# Side-chain requirements at a nanobody–ferredoxin interface

A surface made of cysteine-bearing loops, a short helix and neighboring strands poses a mixed chemical problem. Its exposed backbone needs hydrogen-bond partners, its nonpolar side chains need cover, and its charged groups are costly to remove from water. The target here, a bacterial 2Fe-2S ferredoxin-type domain-containing protein, presented such a surface to a nanobody.

Target sequence: MPKVRFLQNGQVKEVEAKEGDSILQIALDAGIPMEHACGGNGFCTTCMCHVKEGMENLSPRNDREENMGVMNDPERLSCQAQVQGDVEVEVIEY

Starting nanobody: QVQLQESGGGLVQAGGSLRLSCAASGFTSDISSNGWYRQAPGKEREFVAWIFYNGGTDYADSVKGRFTISRDNAKNTVYLQMNSLKPEDTAVYYCARSERYGRRGRFYWGQGTQVTVSS

The predicted pose of the binder on its target:
């Protein structure tokens, strides 16, 4: 089972995840707060995260991320990036 | 100060049409996009239509083929053309705008405009 490490406010939380779940889904199910003002539809960047390790273990960037200009490492929309293996992400604070 | 001002709501018979407008002022950002949500009494607010920074669009399944979102950049205004309206489309319609300022994303709501579709 993939492990996702969430770096937030200088703290690290590690969560076991189902392959194929989005980073956002995994965070919400684990009680880790993460903004998703558009409802997880890929219409906004409030759910943006920075991938510290394991970018190759996420689904490829999709057309919604491209349409929002989220095309360059380390940026991903957590609602669009699906976990396929171990990954470490930084939660962007607002 | 930033503002989103909706207009064009009202009462219409089933099968009719309305065009909603959302005028935006005071915004500056690297990347922005716009759309519409709606909320019927006693229900959660739901996505209706979206237009991305690059002009791509997306629609809720319930409105595909009946609603069209468009944008006039010169007027900084977004439109929702609503055709073949049904009583189920009755709701308060909210304009929404997504902006990105560097690493920060911001999401803004208008005040809403009532659309009522009578049978």
């Amino acid at each position: 089972m993939p492990k996702v490490r969430f770096l937030q406010n200088g703290q690290v939380k590690e969560v076991e995840a189902k392959e194929g779940d989005s980073i956002l889904q995994i965070a919400l199910d684990a009680g880790i707060p993460m903004e998703h003002a558009c409802g997880g539809n890929g219409f906004c960047t409030t759910c943006m995260c920075h991938v510290k390790e394991g970018m190759e273990n996420l689904s490829p960037r999709n057309d919604r991320e491209e349409n929002m200009g989220v095309m360059n490492d380390p940026e991903r929309l957590s609602c669009q990036a699906q976990v396929q293996g171990d990954v470490e992400v930084e939660v962007i604070e607002y | 100060q930033v503002q989103l001002q909706e207009s064009g709501g009202g009462l219409v018979q089933a099968g009719g049409s309305l065009r909603l407008s959302c005028a935006a002022s005071g915004f500056t950002s690297d990347i922005s996009s716009n759309g519409w949500y709606r909320q019927a009494p006693g229900k959660e607010r739901e996505f209706v239509a979206w237009i991305f920074y690059n002009g791509g669009t997306d629609y809720a399944d319930s409105v595909k083929g009946r609603f069209t979102i468009s944008r006039d950049n010169a007027k900084n205004t977004v439109y929702l053309q609503m055709n073949s309206l049904k009583p189920e489309d009755t709701a308060v319609y909210y304009c929404a705008r997504s902006e990105r300022y560097g690493r920060r994303g911001r999401f803004y709501w208008g005040q809403g405009t009532q659309v009522t579709v009578s049978s």

All structures and binding outcomes were computational estimates, and none was measured. A script chose the edits, and each trial was made on the running best and compared with it. Edits were carried forward only where stated. Residues are numbered sequentially along each chain, not by an antibody scheme, and CDR1 to CDR3 are the nanobody's binding loops.

## CDR3 and the cysteine-bearing loop

The first edit, p.Phe107Arg, replaced a CDR3 ring that rested against target Ala37, Cys38 and Cys44. It was predicted to be severely damaging. The model found no reliable placement for the nanobody, so new contacts could not be assigned. A charged guanidinium group was probably a poor partner for this small nonpolar patch.

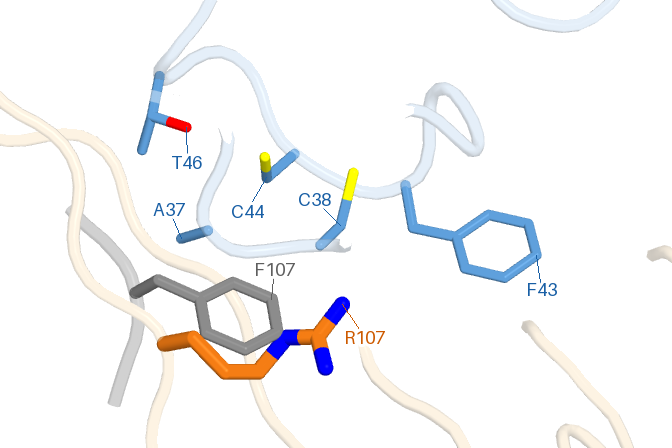
The edit p.Phe107Arg is shown with the old side chain in gray, the new one in orange, and target Ala37, Cys38, Phe43, Cys44 and Thr46 in blue. These views use one predicted model apiece and draw its polar contacts as dashes; a bond that most other predictions lack is treated as absent in the text.

Binder Glu99 only grazed target Thr45 before p.Glu99Gln removed its charge. The edit was predicted to be tolerated, with no gain. Glutamine made no persistent contact with the target, which suggested that the charge here mattered little to the interface.

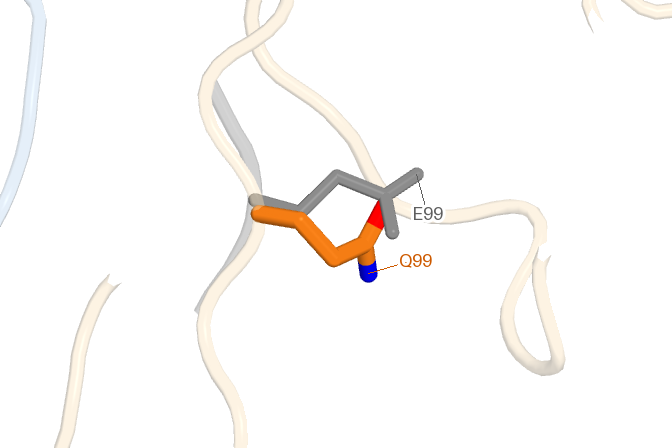
The edit p.Glu99Gln is shown, with no target residue near enough to be drawn.

The edit p.Ser98Ile changed a serine that hydrogen-bonded to the backbone of target Phe43 and lay against Cys44. By the model, this variant was less likely to bind. Its bound arrangement was uncertain, but a branched side chain may have been too bulky so close to the target loop.

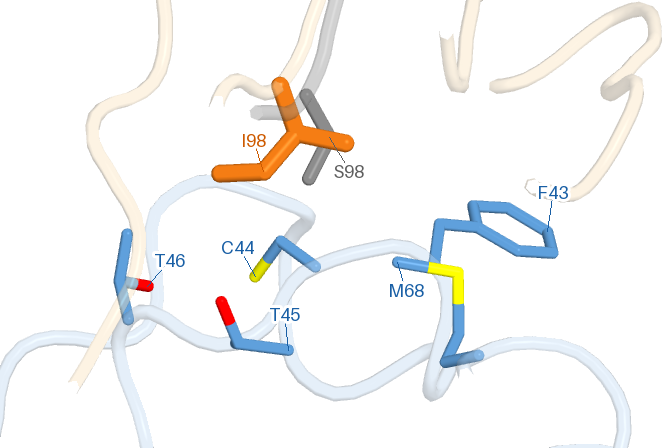
The edit p.Ser98Ile appears beside target Phe43, Cys44, Thr45, Thr46 and Met68.

## CDR2 and the target helix

In CDR2, p.Asn54Leu replaced an amide that touched target Asn67 and formed a hydrogen bond with it. The variant was predicted to bind more tightly and became the running best. Leucine still lay against target Asn67, now with a hydrogen bond between their backbones. Binder Tyr53 gained its own backbone bond to that residue and a contact with target Met68, while binder Trp50 took over from Ser98 in bonding to the backbone of target Phe43. Leucine may have let CDR2 settle into a better main-chain pairing with the helix.

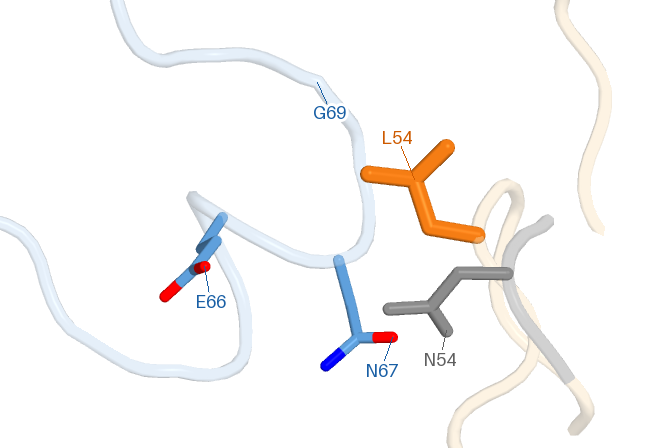
The edit p.Asn54Leu is drawn with target Glu66, Asn67 and Gly69.

The next trial combined p.Trp50Tyr and p.Gly56Ala. The tryptophan contacted target Phe43 and bonded to its backbone, while the glycine backbone bonded to target Asn67. Together the edits were computed to be unfavorable. Tyrosine kept both interactions, but alanine only brushed target Asn67, and the hydrogen bonds from binder Ser33 to target Phe43 and from binder Tyr53 to target Asn67 disappeared. The added methyl group might have disturbed the CDR2 turn, although the two effects could not be separated.

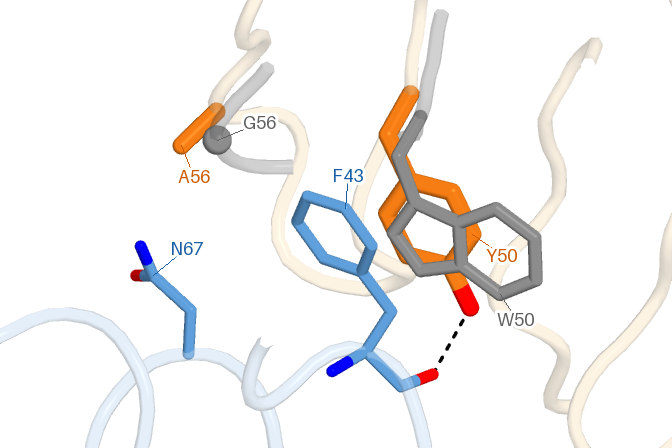
The edits p.Trp50Tyr and p.Gly56Ala are shown with target Phe43 and Asn67.

The same glycine, with its backbone bond to target Asn67, was then changed alone by p.Gly56Glu. Weaker binding was predicted. Glutamate touched and hydrogen-bonded to target Asn67, but it brought a negative charge close to target Asp63. Repulsion was one plausible cost, and the loss of glycine's backbone freedom, shared with the alanine variant, was another.

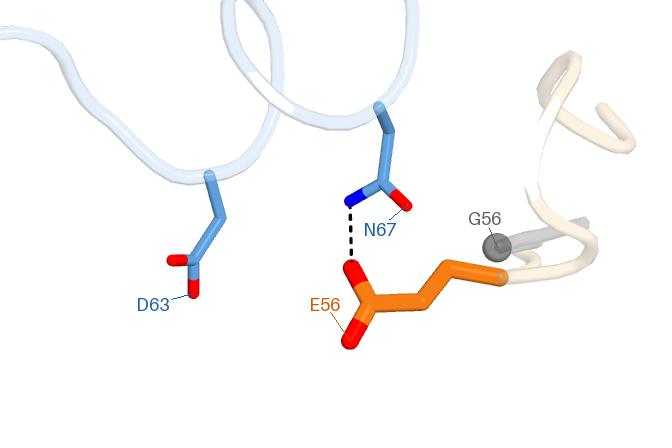
The edit p.Gly56Glu appears with target Asp63 and Asn67.

The edits p.Phe52Gly and p.Gly105Asn were made together. Binder Phe52 lay against target Phe43, Arg64, Asn67 and Met68, whereas Gly105 in CDR3 only skimmed target Glu35, Thr45 and Thr46. The pair was expected to hurt binding. Position 52 kept just a marginal contact with target Asn67, and binder Ser33 and Trp50 lost their bonds to the target Phe43 backbone. The new asparagine bonded to target Thr45 and touched Thr46, but added contacts need not be beneficial: the missing ring, crowding at position 105, or both could have been responsible.

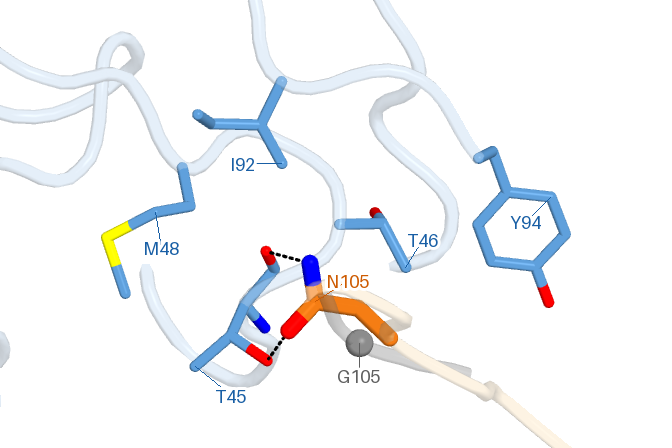
The edit p.Gly105Asn is drawn among target Thr45, Thr46, Met48, Ile92 and Tyr94.

With p.Phe52Ser, the ring spanning target Phe43 and the helix was removed without a second edit. This was predicted to be damaging. Serine reached only target Asn67, and binder Gly56 lost its bond to that residue. Binder Asp58 came against target Phe43, but it was probably a poor substitute for an aromatic surface that joined two parts of the site.

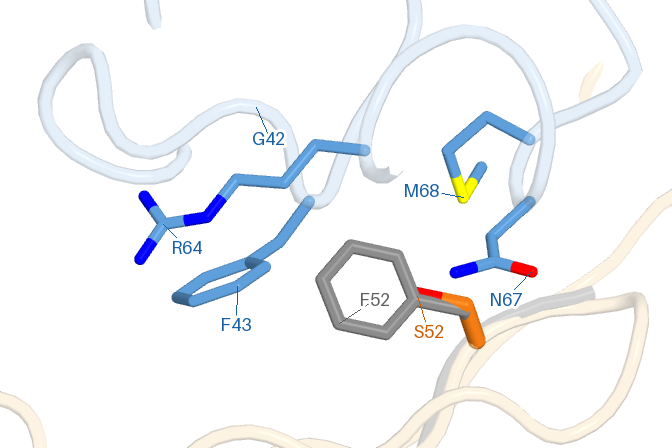
The edit p.Phe52Ser is shown with target Gly42, Phe43, Arg64, Asn67 and Met68.

## The central loop and its margins

In CDR1, p.Ile31Tyr enlarged a residue that made only glancing contact with target Met68. Predicted binding was essentially unchanged. Tyrosine touched the methionine just as lightly, and binder Arg100 lost its contact with target Met48. Position 31 seemed to lie at the rim, where extra bulk could be accommodated without being useful.

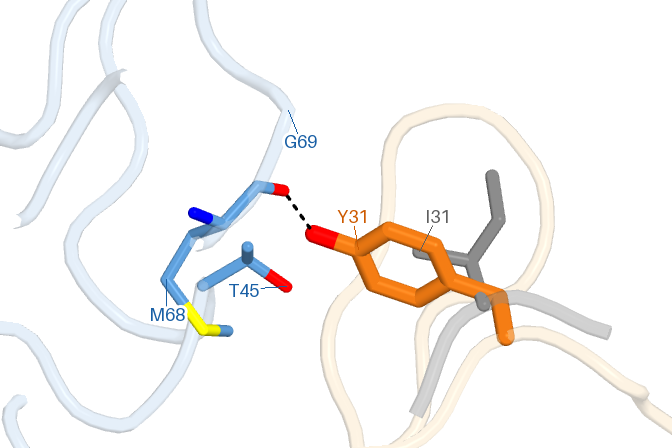
The edit p.Ile31Tyr appears near target Thr45, Met68 and Gly69.

Adjacent CDR3 residues were altered by p.Arg106Asp and p.Phe107Gly. The arginine scarcely reached target Thr46, while the phenylalanine covered target Ala37, Cys38 and Cys44. The result was computed to be highly unfavorable, and no dependable complex emerged. Loss of the ring was a likely cause, given the earlier arginine substitution at position 107, but the charge reversal could also have contributed.

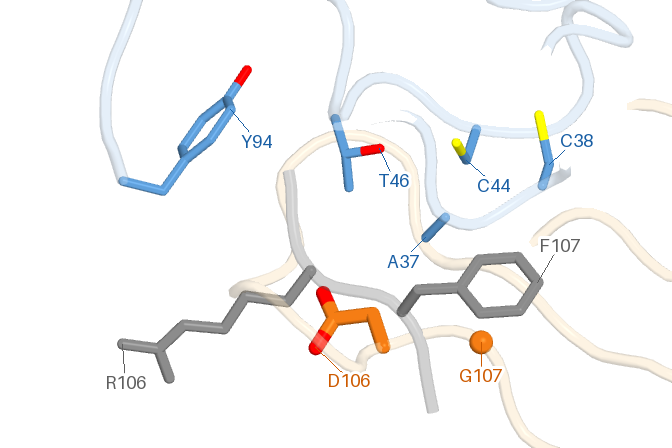
The edits p.Arg106Asp and p.Phe107Gly are drawn with target Ala37, Cys38, Cys44, Thr46 and Tyr94.

The edit p.Ser98Tyr put a large aromatic group in place of the serine that sat against target Cys44. The model made this variant far less likely to bind. It could not be positioned with confidence, and, as with isoleucine, a shortage of room was the simplest inference.

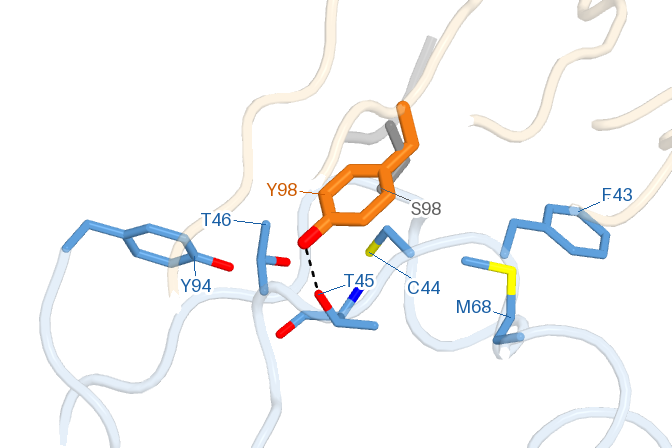
The edit p.Ser98Tyr is shown among target Phe43, Cys44, Thr45, Thr46, Met68 and Tyr94.

Another trial paired p.Phe52Tyr, at the ring contacting target Phe43, Arg64, Asn67 and Met68, with p.Ser98Phe, at the serine beside target Cys44. The variant was predicted to bind more weakly. Tyrosine kept all of the old ring's partners except target Arg64, and the new phenylalanine reached target Cys44, Thr45 and Met68. However, binder Ser33 and Trp50 lost their bonds to the target Phe43 backbone. Bulk at position 98 may have wedged these partners apart, though a cost from the tyrosine could not be excluded.

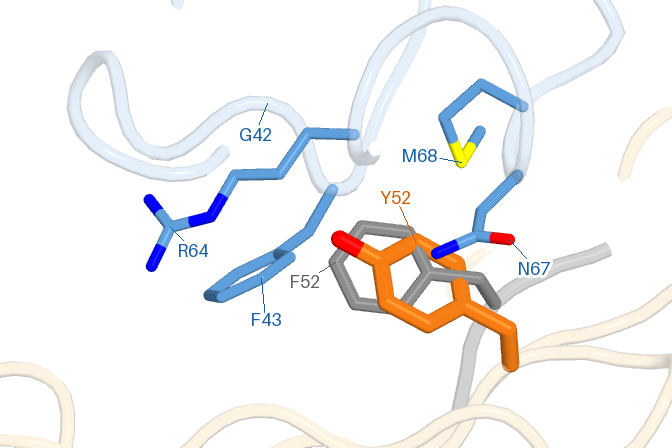
The edit p.Phe52Tyr appears with target Gly42, Phe43, Arg64, Asn67 and Met68.

## CDR3 between the central loop and the target's C-terminal segment

Binder Arg103 formed a salt bridge with target Glu90 and leaned on target His50 and Ile92. Its replacement, p.Arg103Gln, was computed to be roughly neutral. Glutamine retained only the histidine contact. The salt bridge apparently contributed little, as is common for exposed ion pairs that compete with water.

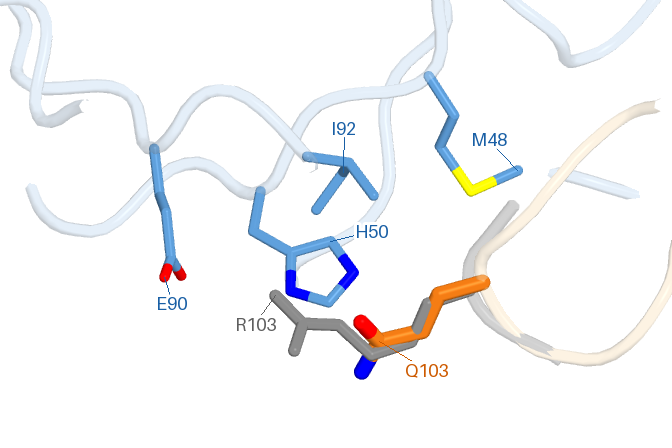
The edit p.Arg103Gln is drawn with target Met48, His50, Glu90 and Ile92.

The edit p.Phe107His exchanged the ring on target Ala37, Cys38 and Cys44 for a smaller, more polar one. It was expected to hurt binding. Histidine held the first two contacts but no longer reached target Cys44. The penalty was milder than in the variants bearing arginine or glycine here, consistent with a patch that preferred a full nonpolar ring.

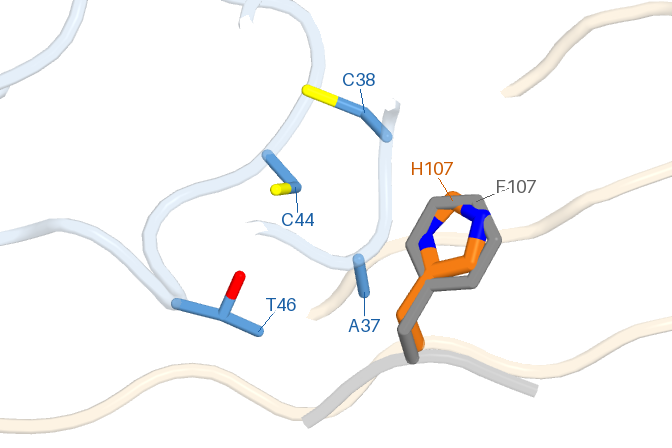
The edit p.Phe107His is shown against target Ala37, Cys38, Cys44 and Thr46.

The paired edits p.Arg104Lys and p.Gly105Glu changed an arginine resting on target Tyr94 and the glycine that lightly touched target Glu35, Thr45 and Thr46. Much weaker binding was predicted. There was no trustworthy structure from which to read contacts. Because lysine preserved the positive charge, glutamate in place of glycine seemed the more disruptive change, but this trial did not isolate it.

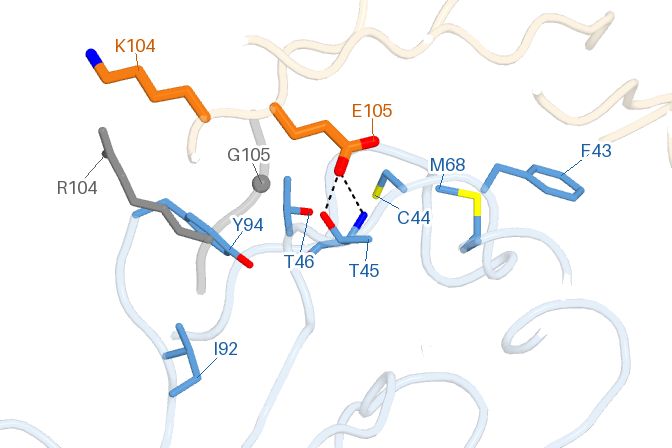
The edits p.Arg104Lys and p.Gly105Glu appear with target residues including Thr45, Thr46, Ile92 and Tyr94.

The arginine on target Tyr94 was next replaced alone, by p.Arg104Phe. This edit was predicted to be advantageous, and it joined p.Asn54Leu in the running best. Phenylalanine contacted both Ile92 and Tyr94 of the target. In addition, the backbone of binder Gly105 gained a hydrogen bond to target Tyr94, and binder Arg100 reached target Thr45. An uncharged ring probably matched these aliphatic and aromatic neighbors better than a flexible cation did.

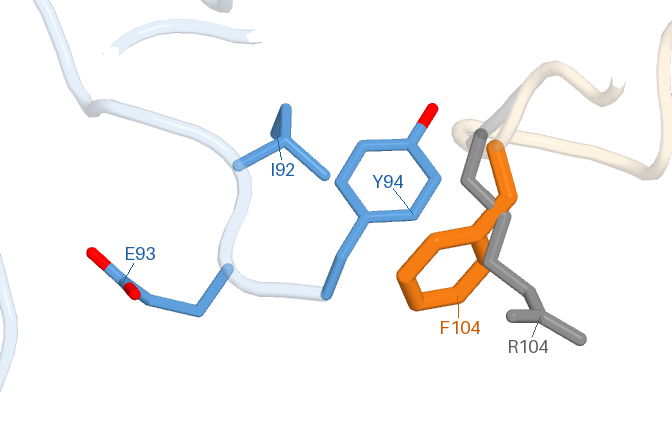
The edit p.Arg104Phe is drawn beside target Ile92, Glu93 and Tyr94.

The edit p.Ser98Gly removed the small side chain that touched target Cys44. It was predicted to be tolerated, and the running best stayed as it was. Glycine made only faint contact with the cysteine, and binder Tyr53 lost its backbone bond to target Asn67. Taken with the bulkier variants, this suggested that small size mattered more at position 98 than the hydroxyl group.

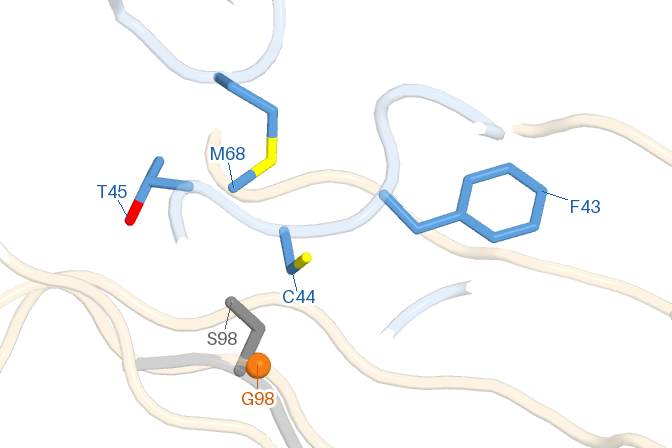
The edit p.Ser98Gly is shown with target Phe43, Cys44, Thr45 and Met68.

Binder Gly105, whose backbone now bonded to target Tyr94, received a side chain through p.Gly105Gln. The change was computed to be strongly unfavorable. Glutamine bonded to target Thr45 and touched Thr45, Thr46 and Tyr94, but the glycine's backbone bond was gone. Binder Arg100 also lost contact with target Thr45 and Met48, and binder Tyr53 lost its bond to target Asn67. A side chain here seemed to displace the surrounding interface, an inference that also fitted the asparagine and glutamate variants.

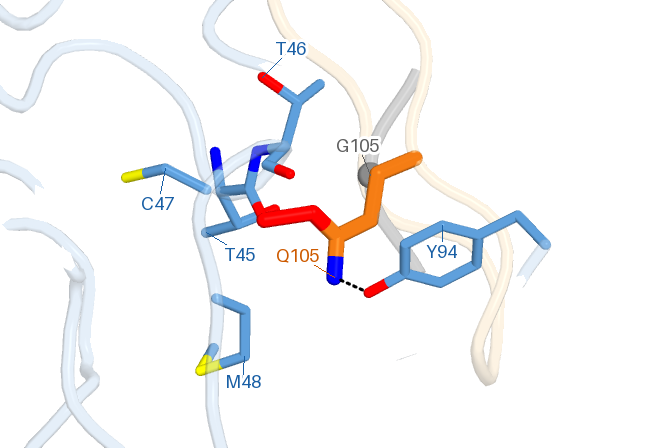
The edit p.Gly105Gln appears among target Thr45, Thr46, Cys47, Met48 and Tyr94.

## The CDR2 flank beside the helix

The edits p.Gly55Asp and p.Asp58Ala together moved a negative charge along CDR2. The glycine had only brushed target Asn67, while the aspartate formed a salt bridge with target Arg64. The pair was expected to help binding, and both edits were carried forward. The new aspartate remained in slight contact with target Asn67, and alanine gave up the salt bridge for light contacts with target Phe43 and Arg64. These contacts did not explain the gain, and neither edit could be credited alone.

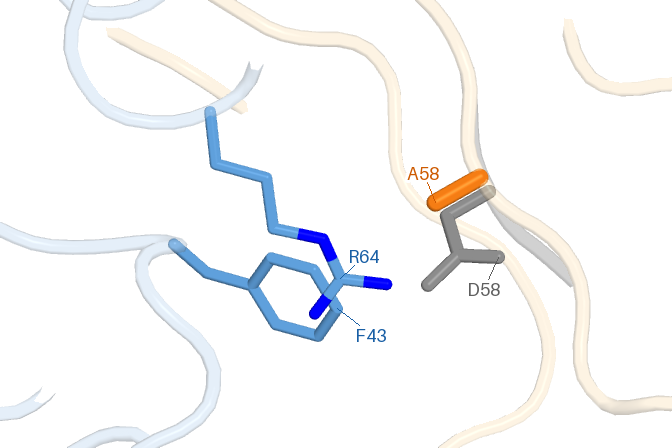
The edit p.Asp58Ala is drawn with target Phe43 and Arg64.

## The interface as a whole

The best design overall carried p.Asn54Leu, p.Gly55Asp, p.Asp58Ala and p.Arg104Phe. By the model it was far more likely to bind than the starting nanobody, and its interface was predicted with confidence.

Final nanobody: QVQLQESGGGLVQAGGSLRLSCAASGFTSDISSNGWYRQAPGKEREFVAWIFYLDGTAYADSVKGRFTISRDNAKNTVYLQMNSLKPEDTAVYYCARSERYGRFGRFYWGQGTQVTVSS

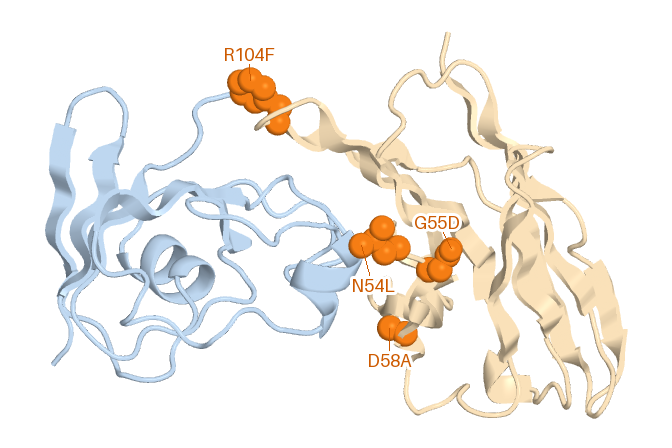
The whole final complex is shown with the target in pale blue, the binder in pale orange, and the side chains that differ from the start as orange spheres.

The predictions favored nonpolar rings at three places: binder Phe107 on target Ala37, Cys38 and Cys44, binder Phe52 between target Phe43 and the helix, and binder Phe104 on target Ile92 and Tyr94. Binder Phe47 and Trp50 added cover for target Phe43, while binder Ser33 and Tyr37 bonded to the backbone of the same target loop, although none of these four was edited alone. Along the helix, the model preferred leucine at binder position 54, with the backbones of Tyr53, Leu54 and Gly56 all bonding to target Asn67. Binder Asp55 and Ala58 were favored as a pair.

The predictions also favored keeping the nanobody small in its apparently tight places, with glycine at positions 56 and 105 and serine or glycine at 98. Binder positions 31, 99 and 103 each tolerated the one substitution tried, and the salt bridges to target Glu90 and Arg64 appeared dispensable. The changes to avoid, by the model, were shrinking the rings at binder positions 52 and 107 or replacing them with polar groups, placing an acid beside target Asp63, and adding bulk that gained local contacts at the expense of hydrogen bonds involving the backbone.